# Tuning a nanobody against a rice phosphopantothenate–cysteine ligase

The target is phosphopantothenate–cysteine ligase 2 from Oryza sativa subsp. japonica.

Target sequence: MAADPTTGGGEAESFFRAAPPLRDQDRVAGDLADFVARHSGSGGGGRLAGVVCVTSGGTTVPLEQRCVRYIDNFSSGQRGAASTEYFLKAGYAVIFIYRRGSKQPYCRFLPEDSFLDLFELGEESDIQVPESHAAVVKTAIRNYRKAIDEGLLLKLPFTTIFEYLQLLQMVGTAMNCLGRQGMFYLAAAVSDFYVPWESMAKHKIESASGPLNMQLNQVPKMLFILRKQWAPSAFCVSFKLETDPDILLQKAEAALRKYGMNVVVANELANYKDVVVMVTSNGRTTVRRPSKEDDVEEQLIDLLVEMHSEHIMQLNQDVHKLT

Starting nanobody: EVQLVESGGGVVQPGGSLRLSCAASGFTFNYNVLYWYRQAAGIERELIASIFREKTTKYVDSVKGRFTISRDNSENTMYLQMNSLRAEDTGLYYCATAYWKEGKWEDVWGQGTLVTVSS

Here is the predicted structure of the unmutated complex.
């Protein structure tokens, strides 16, 4: 009897059963439940901006339970951080699932390797921001504090593939109550393979013994589970990044159909800051930034918000209030 | 085994006061969002108040200024102080929370406590 490929739930269930516990699970669950409740139930008092889950950065695959070594799916988190800023500007509430150490909203311009250049000592050893940075830093502080203080931004950190998928499951199932008003913007670079947590004790990493042999399992296809089980009514956006432009759009169109995405954003690695192609069932839309000082994400998010508004309007929702 | 148990309902005259309690067992309150709902006869349950952490509270307009939600995490108990009660406040009052367990959100409800406001 062949397994039903559309039910991948058995593999996902096995993955989560075998995963280490999520750090701070109860606190994370509480913060998330409060955030979703705060932004659900748009009564007749006004227009509801959506709630979006943005994933950002890249996952690691630990090779040992007391992890010294890991495989890294690197991503700076630039796309997710910039997009979060534009979703917030559009009035969305944002759940930001991010790799620890990746680019953060409102902080993308900050010099990481020269962080102390942002500061100087003034009179009586007061800490100051030099005039060359002052306007940009002030704007960043205002925007960040507004987002946090108004309860519009929830940040959930991950490092490993286990943490990432555990957070995605928690957020995906929590957002189901939002129906069509929920969006997923899945920009994180997610590992395709992992070492099962319980089997790590069976693999010794010994350089003197010759080639390393490790069993890697495929990560379950969580995009199917998200689309079919956790939040079937949500508006879903995924990304396809390739170095070979000749096959990029073909792969993006295949991913659109395979996972039932509403949009697949196609990126070429060489120019992903300059241009993207939005692939939908209705065709392709190219988005280009006007200049190098502009973010391609500004127009991308504007268009996604428009498409999401149309998605919401397609259903008379009889959304019961959350308990 | 997770349970919520309401108490403190009763009969009161218009303008009177009642204090409802919701005791939790089988889990730790510390991180949960806690809710009060009410249900009048023939009407769907209505969310009337919520509390998150120590002081993040919300109320539906019809009870603002009259009802106060609070919590005591050391006693695993939530309260609803109801003042200036009206006939329209008559109904069955429920406490509720959402709880994350083994890959899913579970709703936990109490059985309800009846409040009757009548002359």
């Amino acid at each position: 009897m062949a397994a039903d490929p559309t039910t991948g739930g058995g593999e996902a269930e096995s993955f989560f059963r075998a995963a280490p516990p999520l750090r701070d699970q109860d606190r994370v669950a509480g913060d998330l439940a409060d955030f979703v409740a705060r932004h659900s139930g748009s009564g007749g008092g006004g227009r509801l901006a959506g709630v979006v889950c943005v994933t950002s950065g890249g996952t690691t695959v630990p090779l040992e339970q007391r992890c010294v070594r890991y495989i890294d799916n690197f991503s700076s988190g630039q796309r997710g951080a910039a997009s979060t800023e534009y979703f917030l500007k559009a009035g969305y509430a944002v759940i930001f699932i991010y790799r620890r150490g990746s680019k953060q909203p409102y902080c993308r311009f900050l010099p990481e390797d020269s962080f102390l250049d942002l500061f100087e000592l003034g009179e009586e050893s007061d800490i100051q921001v030099p005039e060359s940075h002052a306007a940009v830093v002030k704007t960043a502080i205002r925007n960040y504090r507004k987002a946090i203080d108004e309860g519009l931004l929830l940040k959930l950190p991950f490092t490993t593939i286990f943490e990432y998928l555990q957070l995605l499951q928690m957020v995906g199932t929590a957002m189901n109550c939002l129906g069509r008003q929920g969006m997923f913007y899945l920009a994180a670079a997610v590992s395709d393979f992992y070492v099962p947590w319980e089997s790590m004790a069976k693999h010794k990493i010994e350089s003197a013994s010759g080639p390393l042999n490790m069993q890697l399992n495929q990560v379950p296809k969580m995009l199917f589970i998200l689309r079919k089980q956790w939040a079937p009514s949500a508006f879903c956006v995924s990304f396809k990044l390739e170095t070979d432009p000749d096959i990029l759009l073909q792969k993006a169109e295949a991913a659109l159909r395979k996972y039932g995405m509403n949009v697949v954003v196609a990126n070429e690695l060489a120019n992903y800051k300059d241009v993207v192609v939005m692939v939908t069932s209705n065709g392709r839309t190219t988005v280009r930034r006007p200049s190098k000082e502009d973010d391609v994400e500004e127009q991308l998010i504007d268009l996604l918000v428009e498409m999401h508004s149309e998605h919401i309007m397609q259903l008379n929702q009889d959304v019961h209030k959350l308990t | 085994e997770v349970q919520l148990v309401e108490s403190g309902g009763g009969v009161v005259q218009p303008g009177g006061s009642l204090r409802l309690s919701c005791a939790a067992s089988g889990f730790t309150f510390n991180y949960n969002v806690l809710y009060w709902y009410r249900q009048a006869a023939g009407i769907e349950r209505e969310l009337i108040a919520s509390i998150f952490r120590e002081k993040t509270t919300k109320y539906v307009d019809s009870v603002k200024g009259r009802f106060t939600i609070s919590r005591d995490n050391s006693e695993n108990t939530m309260y609803l102080q109801m003042n200036s009660l009206r006939a329209e406040d008559t109904g069955l009052y429920y406490c509720a929370t959402a709880y994350w367990k083994e890959g899913k959100w579970e709703d936990v409800w109490g059985q309800g406590t009846l409040v009757t406001v009548s002359s």

The site centres on a target helix spanning Gln25 to Arg38, where charged side chains surround the small Ala29, Gly30 and Ala33. Beside it lie the helical target residues Gln169, Met170, Thr173 and Ala174. The binder's CDR1 and CDR2 loops follow the first stretch, while CDR3 bridges both.

All structures and outcomes here are computed, not measured. Residues are numbered sequentially along each chain, without an antibody numbering scheme.

## 1. Asn32 to Trp

This CDR1 candidate is predicted to be about level with the start. Asn32 has no stable target contact, whereas Trp rests against target Ala29. Neither this nor new packing by binder Tyr35, Leu47 and Lys58 brings a net benefit, so the start remains the working design.

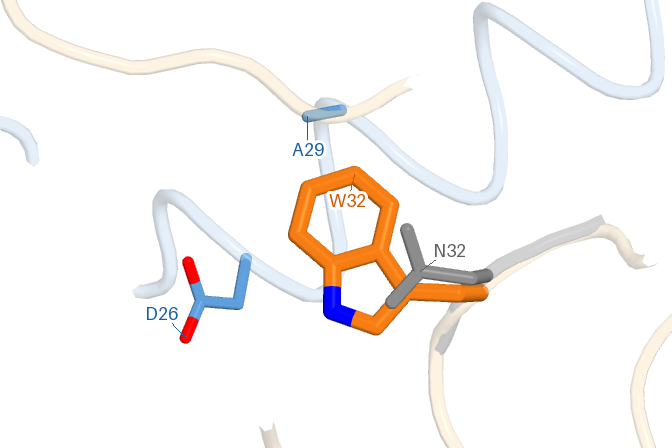
Asn32 to Trp near target Asp26 and Ala29, with the old side chain gray, the new one orange and target residues blue. Each close-up shows one of several predicted models, with close polar atoms joined by dashes; the text counts only contacts that most of the models share.

## 2. Gly103 to Glu

Introducing this CDR3 mutation is expected to lower binding sharply. Gly103 only grazes target Gln169, yet with Glu the binder cannot be placed reliably. The contacts do not explain this, although the loop may need a backbone shape that favors glycine. Gly103 stays.

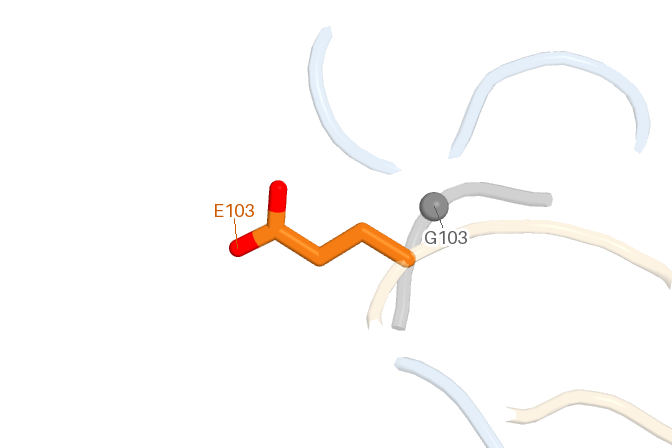
Gly103 to Glu, with the old binder superimposed on the new pose.

## 3. Asn32 to Tyr

As a variant of the working design, this candidate is a much stronger predicted binder. Where Asn made no lasting contact, Tyr packs against target Asp26, Ala29 and Gly30 and hydrogen-bonds to Asp26. Binder Thr28 also gains a hydrogen bond and packing with that aspartate, while binder Val33 leaves target Ala33.

Since Trp brought no gain, the benefit probably comes from pairing a well-fitting ring with a hydroxyl that reaches the carboxylate. Tyr32 is carried forward.

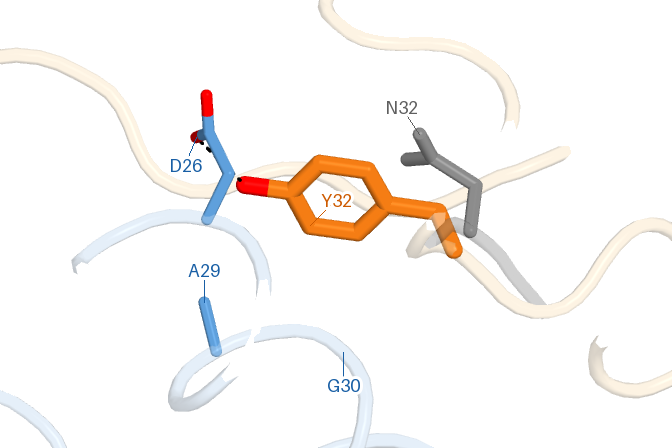
Asn32 to Tyr beside target Asp26, Ala29 and Gly30.

## 4. Arg53 to Trp

The binding prediction for this CDR2 mutation is a large loss. Arg53 forms a salt bridge with target Asp31, whereas the Trp candidate has no dependable binding geometry. That alone does not show the bridge is essential: a bulky, rigid ring may simply fit this charged surface poorly. Arg53 is retained.

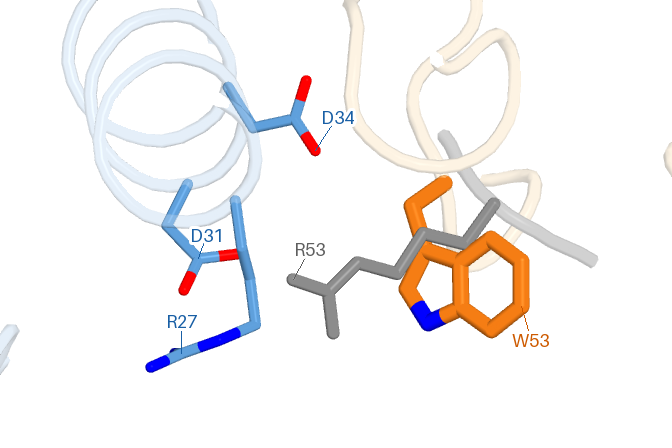
Arg53 to Trp with target Arg27, Asp31 and Asp34.

## 5. Thr56 to Tyr

The computed verdict on this CDR2 candidate is detrimental. Thr56 brushes target Arg38, and the larger Tyr finds no consistent partner. Binder Phe52 loses its packing on target Asp31, although binder Leu47 and Lys58 gain contacts. The cost may lie in this rearrangement, and Thr56 is kept.

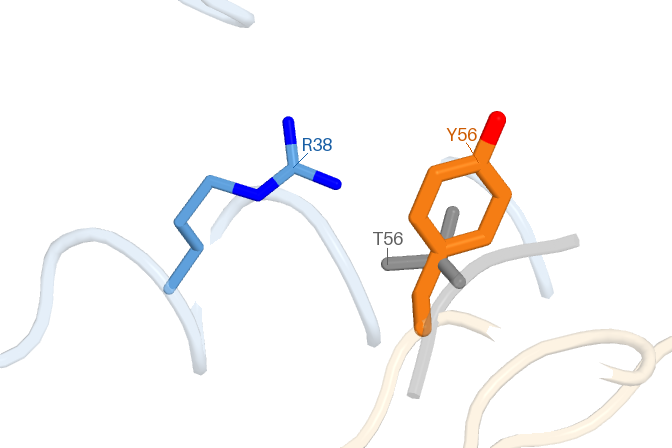
Thr56 to Tyr with target Arg38.

## 6. Ala98 to Gln

This CDR3 candidate is predicted to be roughly indistinguishable from the working design. Ala98 has no regular target contact, and Gln just reaches target Leu322. Binder Tyr35 and Tyr37 also engage that leucine, but binder Thr28 and Tyr32 lose contacts with target Asp26. These changes may cancel, and Ala98 stays.

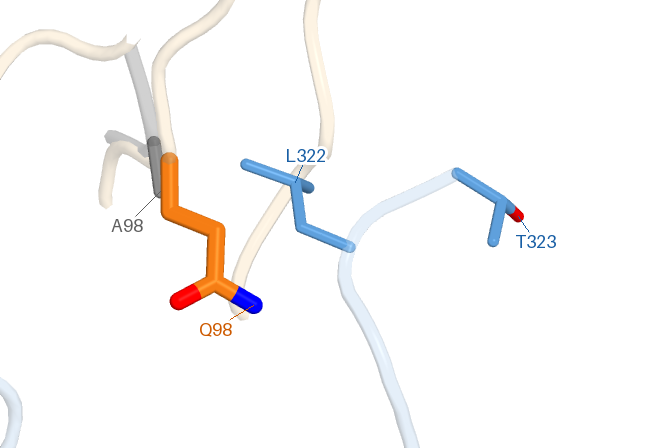
Ala98 to Gln near target Leu322 and Thr323.

## 7. Ala98 to Pro

Introducing proline is expected to raise binding. Unlike Ala, it packs against target Ala33, and the binder shifts. Binder Val33 and Phe52 reach target Ala37, with Phe52 leaving target Gly30 and Asp31. Binder Thr28 trades packing on target Asp26 for a backbone hydrogen bond.

Proline's compact nonpolar ring suits an alanine neighbour and may also stiffen the base of CDR3. Pro98 joins the working design.

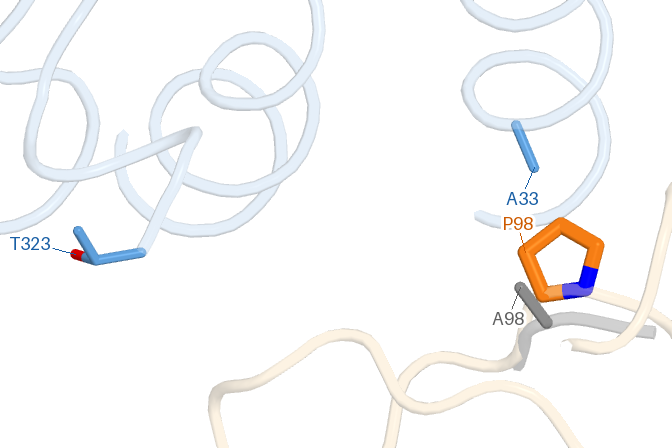
Ala98 to Pro with target Ala33 and Thr323.

## 8. Tyr31 to Gln

This CDR1 variant is modelled as a weaker binder than the working design. Tyr31 covers target Asp26, Arg27 and Gly30, while Gln keeps only the last two. Binder Arg53 and Lys58 gain polar contacts, though Arg53 also nears the like charge of target Arg38. A flexible amide probably covers the helix less well than a flat ring. The mutation is dropped.

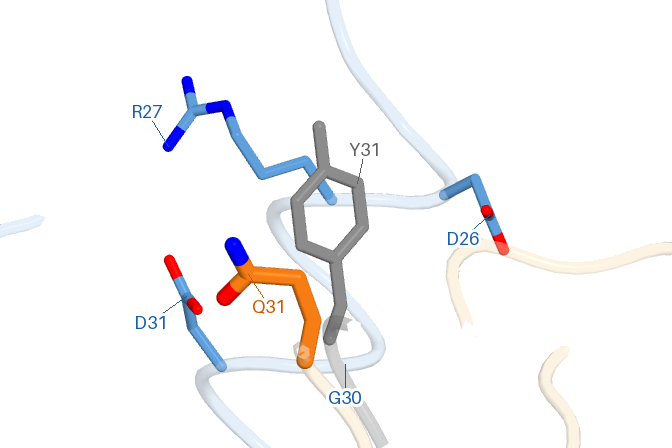
Tyr31 to Gln beside target Asp26, Arg27, Gly30 and Asp31.

## 9. Trp105 to Glu

The prediction for this CDR3 mutation is a severe loss of binding. Trp105 lies against target Ala29, Leu32, Ala33, Met170, Thr173 and Ala174, hydrogen-bonding to Thr173 and the Met170 backbone. With Glu, no convincing complex emerges. A smaller, charged side chain presumably cannot fill this largely nonpolar pocket and is costly to remove from water. Trp105 remains.

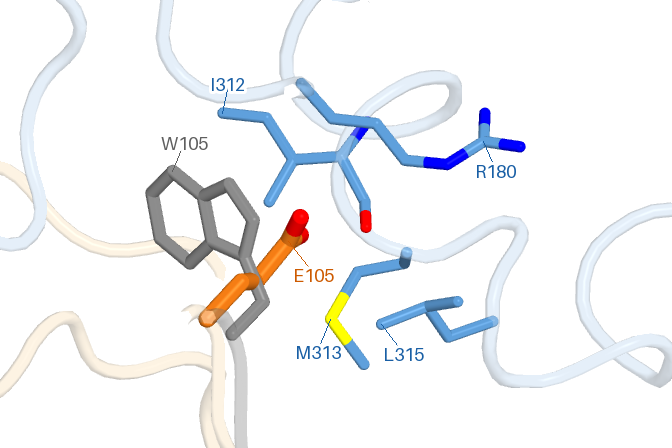
Trp105 to Glu, with the old binder overlaid on the new pose and target Arg180, Ile312, Met313 and Leu315 drawn.

## 10. Tyr31 to Val

The computed effect of valine is unfavorable. Like Gln, it keeps target Arg27 and Gly30 but gives up Asp26 without finding another partner. Extra packing by binder Val33 and Tyr35 does not compensate. Hydrophobicity alone seems a poor substitute for the ring, so the working design is unchanged.

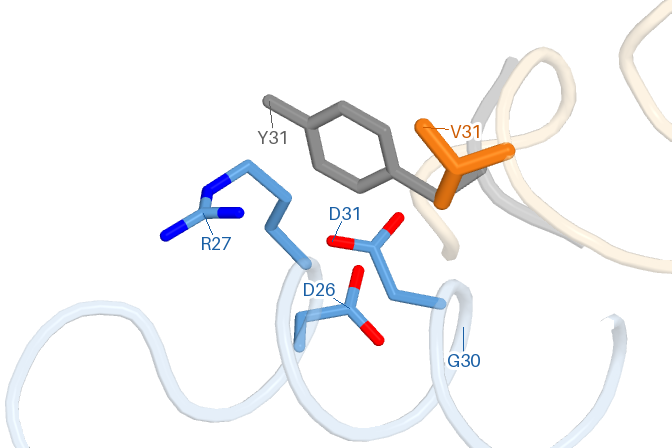
Tyr31 to Val beside target Asp26, Arg27, Gly30 and Asp31.

## 11. Tyr31 to His

This candidate is predicted to bind more tightly than the working design. His also gives up target Asp26 and keeps Arg27 and Gly30, but it adds packing and a hydrogen bond to target Asp31. Contact with Asp26 is therefore dispensable from this position. The advantage probably lies in keeping a flat ring while gaining a polar partner. His31 is adopted.

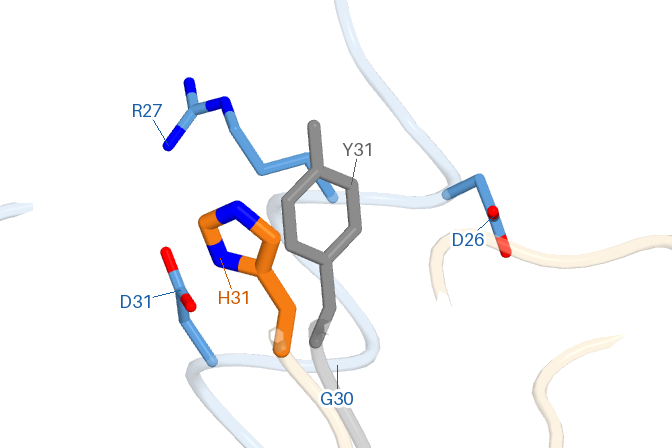
Tyr31 to His beside target Asp26, Arg27, Gly30 and Asp31.

## 12. Phe27 to Tyr

Introducing this CDR1 hydroxyl probably lowers predicted binding. Both rings merely skim target Asp26. Elsewhere, binder Arg53 gains contacts with target Asp31 and Asp34 but approaches the positive Arg38. These mixed changes offer no clear explanation, and Phe27 stays.

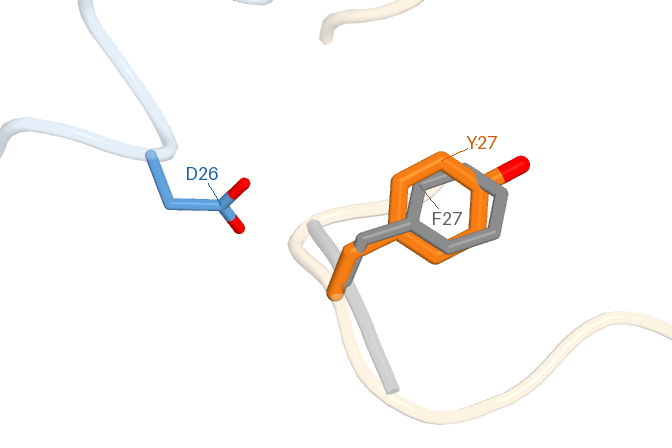
Phe27 to Tyr near target Asp26.

## 13. Trp100 to Asn

This CDR3 variant is a far weaker predicted binder than the working design. Trp100 spans target Gln25, Ala29, Gln169 and Met170, whereas Asn leaves the binder's placement uncertain. A short amide is probably unable to replace the broad ring linking the two helical stretches. Trp100 is kept.

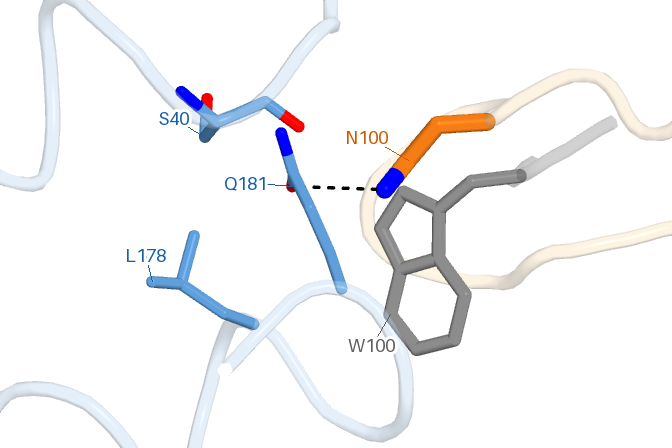
Trp100 to Asn, with the old binder overlaid on the new pose and target Ser40, Leu178 and Gln181 drawn.

## 14. Arg53 to Asp

The binding prediction for this charge reversal is essentially no change. Asp loses the salt bridge to target Asp31 and sits near the like charges of target Asp31 and Asp34. However, it preserves Arg's packing and backbone hydrogen bond with Asp34 and forms a salt bridge to target Arg38. Binder Val33 adds a backbone hydrogen bond to target Asp34.

This patch offers partners for either charge, which may explain why it accepts Asp but not Trp. With no gain, Arg53 stays.

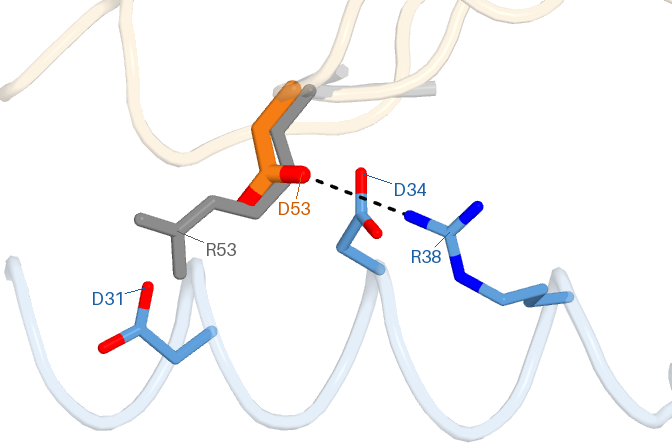
Arg53 to Asp among target Asp31, Asp34 and Arg38.

## The resulting design

The best design combines Asn32 to Tyr, Ala98 to Pro and Tyr31 to His, and is predicted to bind far better than the start, with a confidently modelled interface.

Final sequence: EVQLVESGGGVVQPGGSLRLSCAASGFTFNHYVLYWYRQAAGIERELIASIFREKTTKYVDSVKGRFTISRDNSENTMYLQMNSLRAEDTGLYYCATPYWKEGKWEDVWGQGTLVTVSS

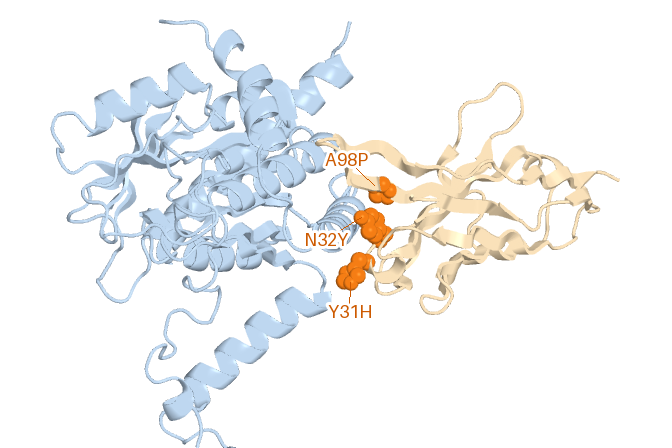
The final complex, with the target pale blue, the binder pale orange and the mutated side chains as orange spheres.

## What this target wants from a binder

The predictions favor large aromatics at binder positions 100 and 105, where tryptophans bridge the helical stretches, supported by Pro98 and Gly103. In CDR1 they favor rings that both pack and hydrogen-bond: Tyr32 toward target Asp26, and His31 toward target Asp31. In CDR2, position 53 accepts either Arg or Asp against a surface of mixed charge.

They argue against Asn at binder position 100, Glu at 103 or 105, Gln or Val at 31, bulky aromatics at 53 or 56, and probably Tyr at 27.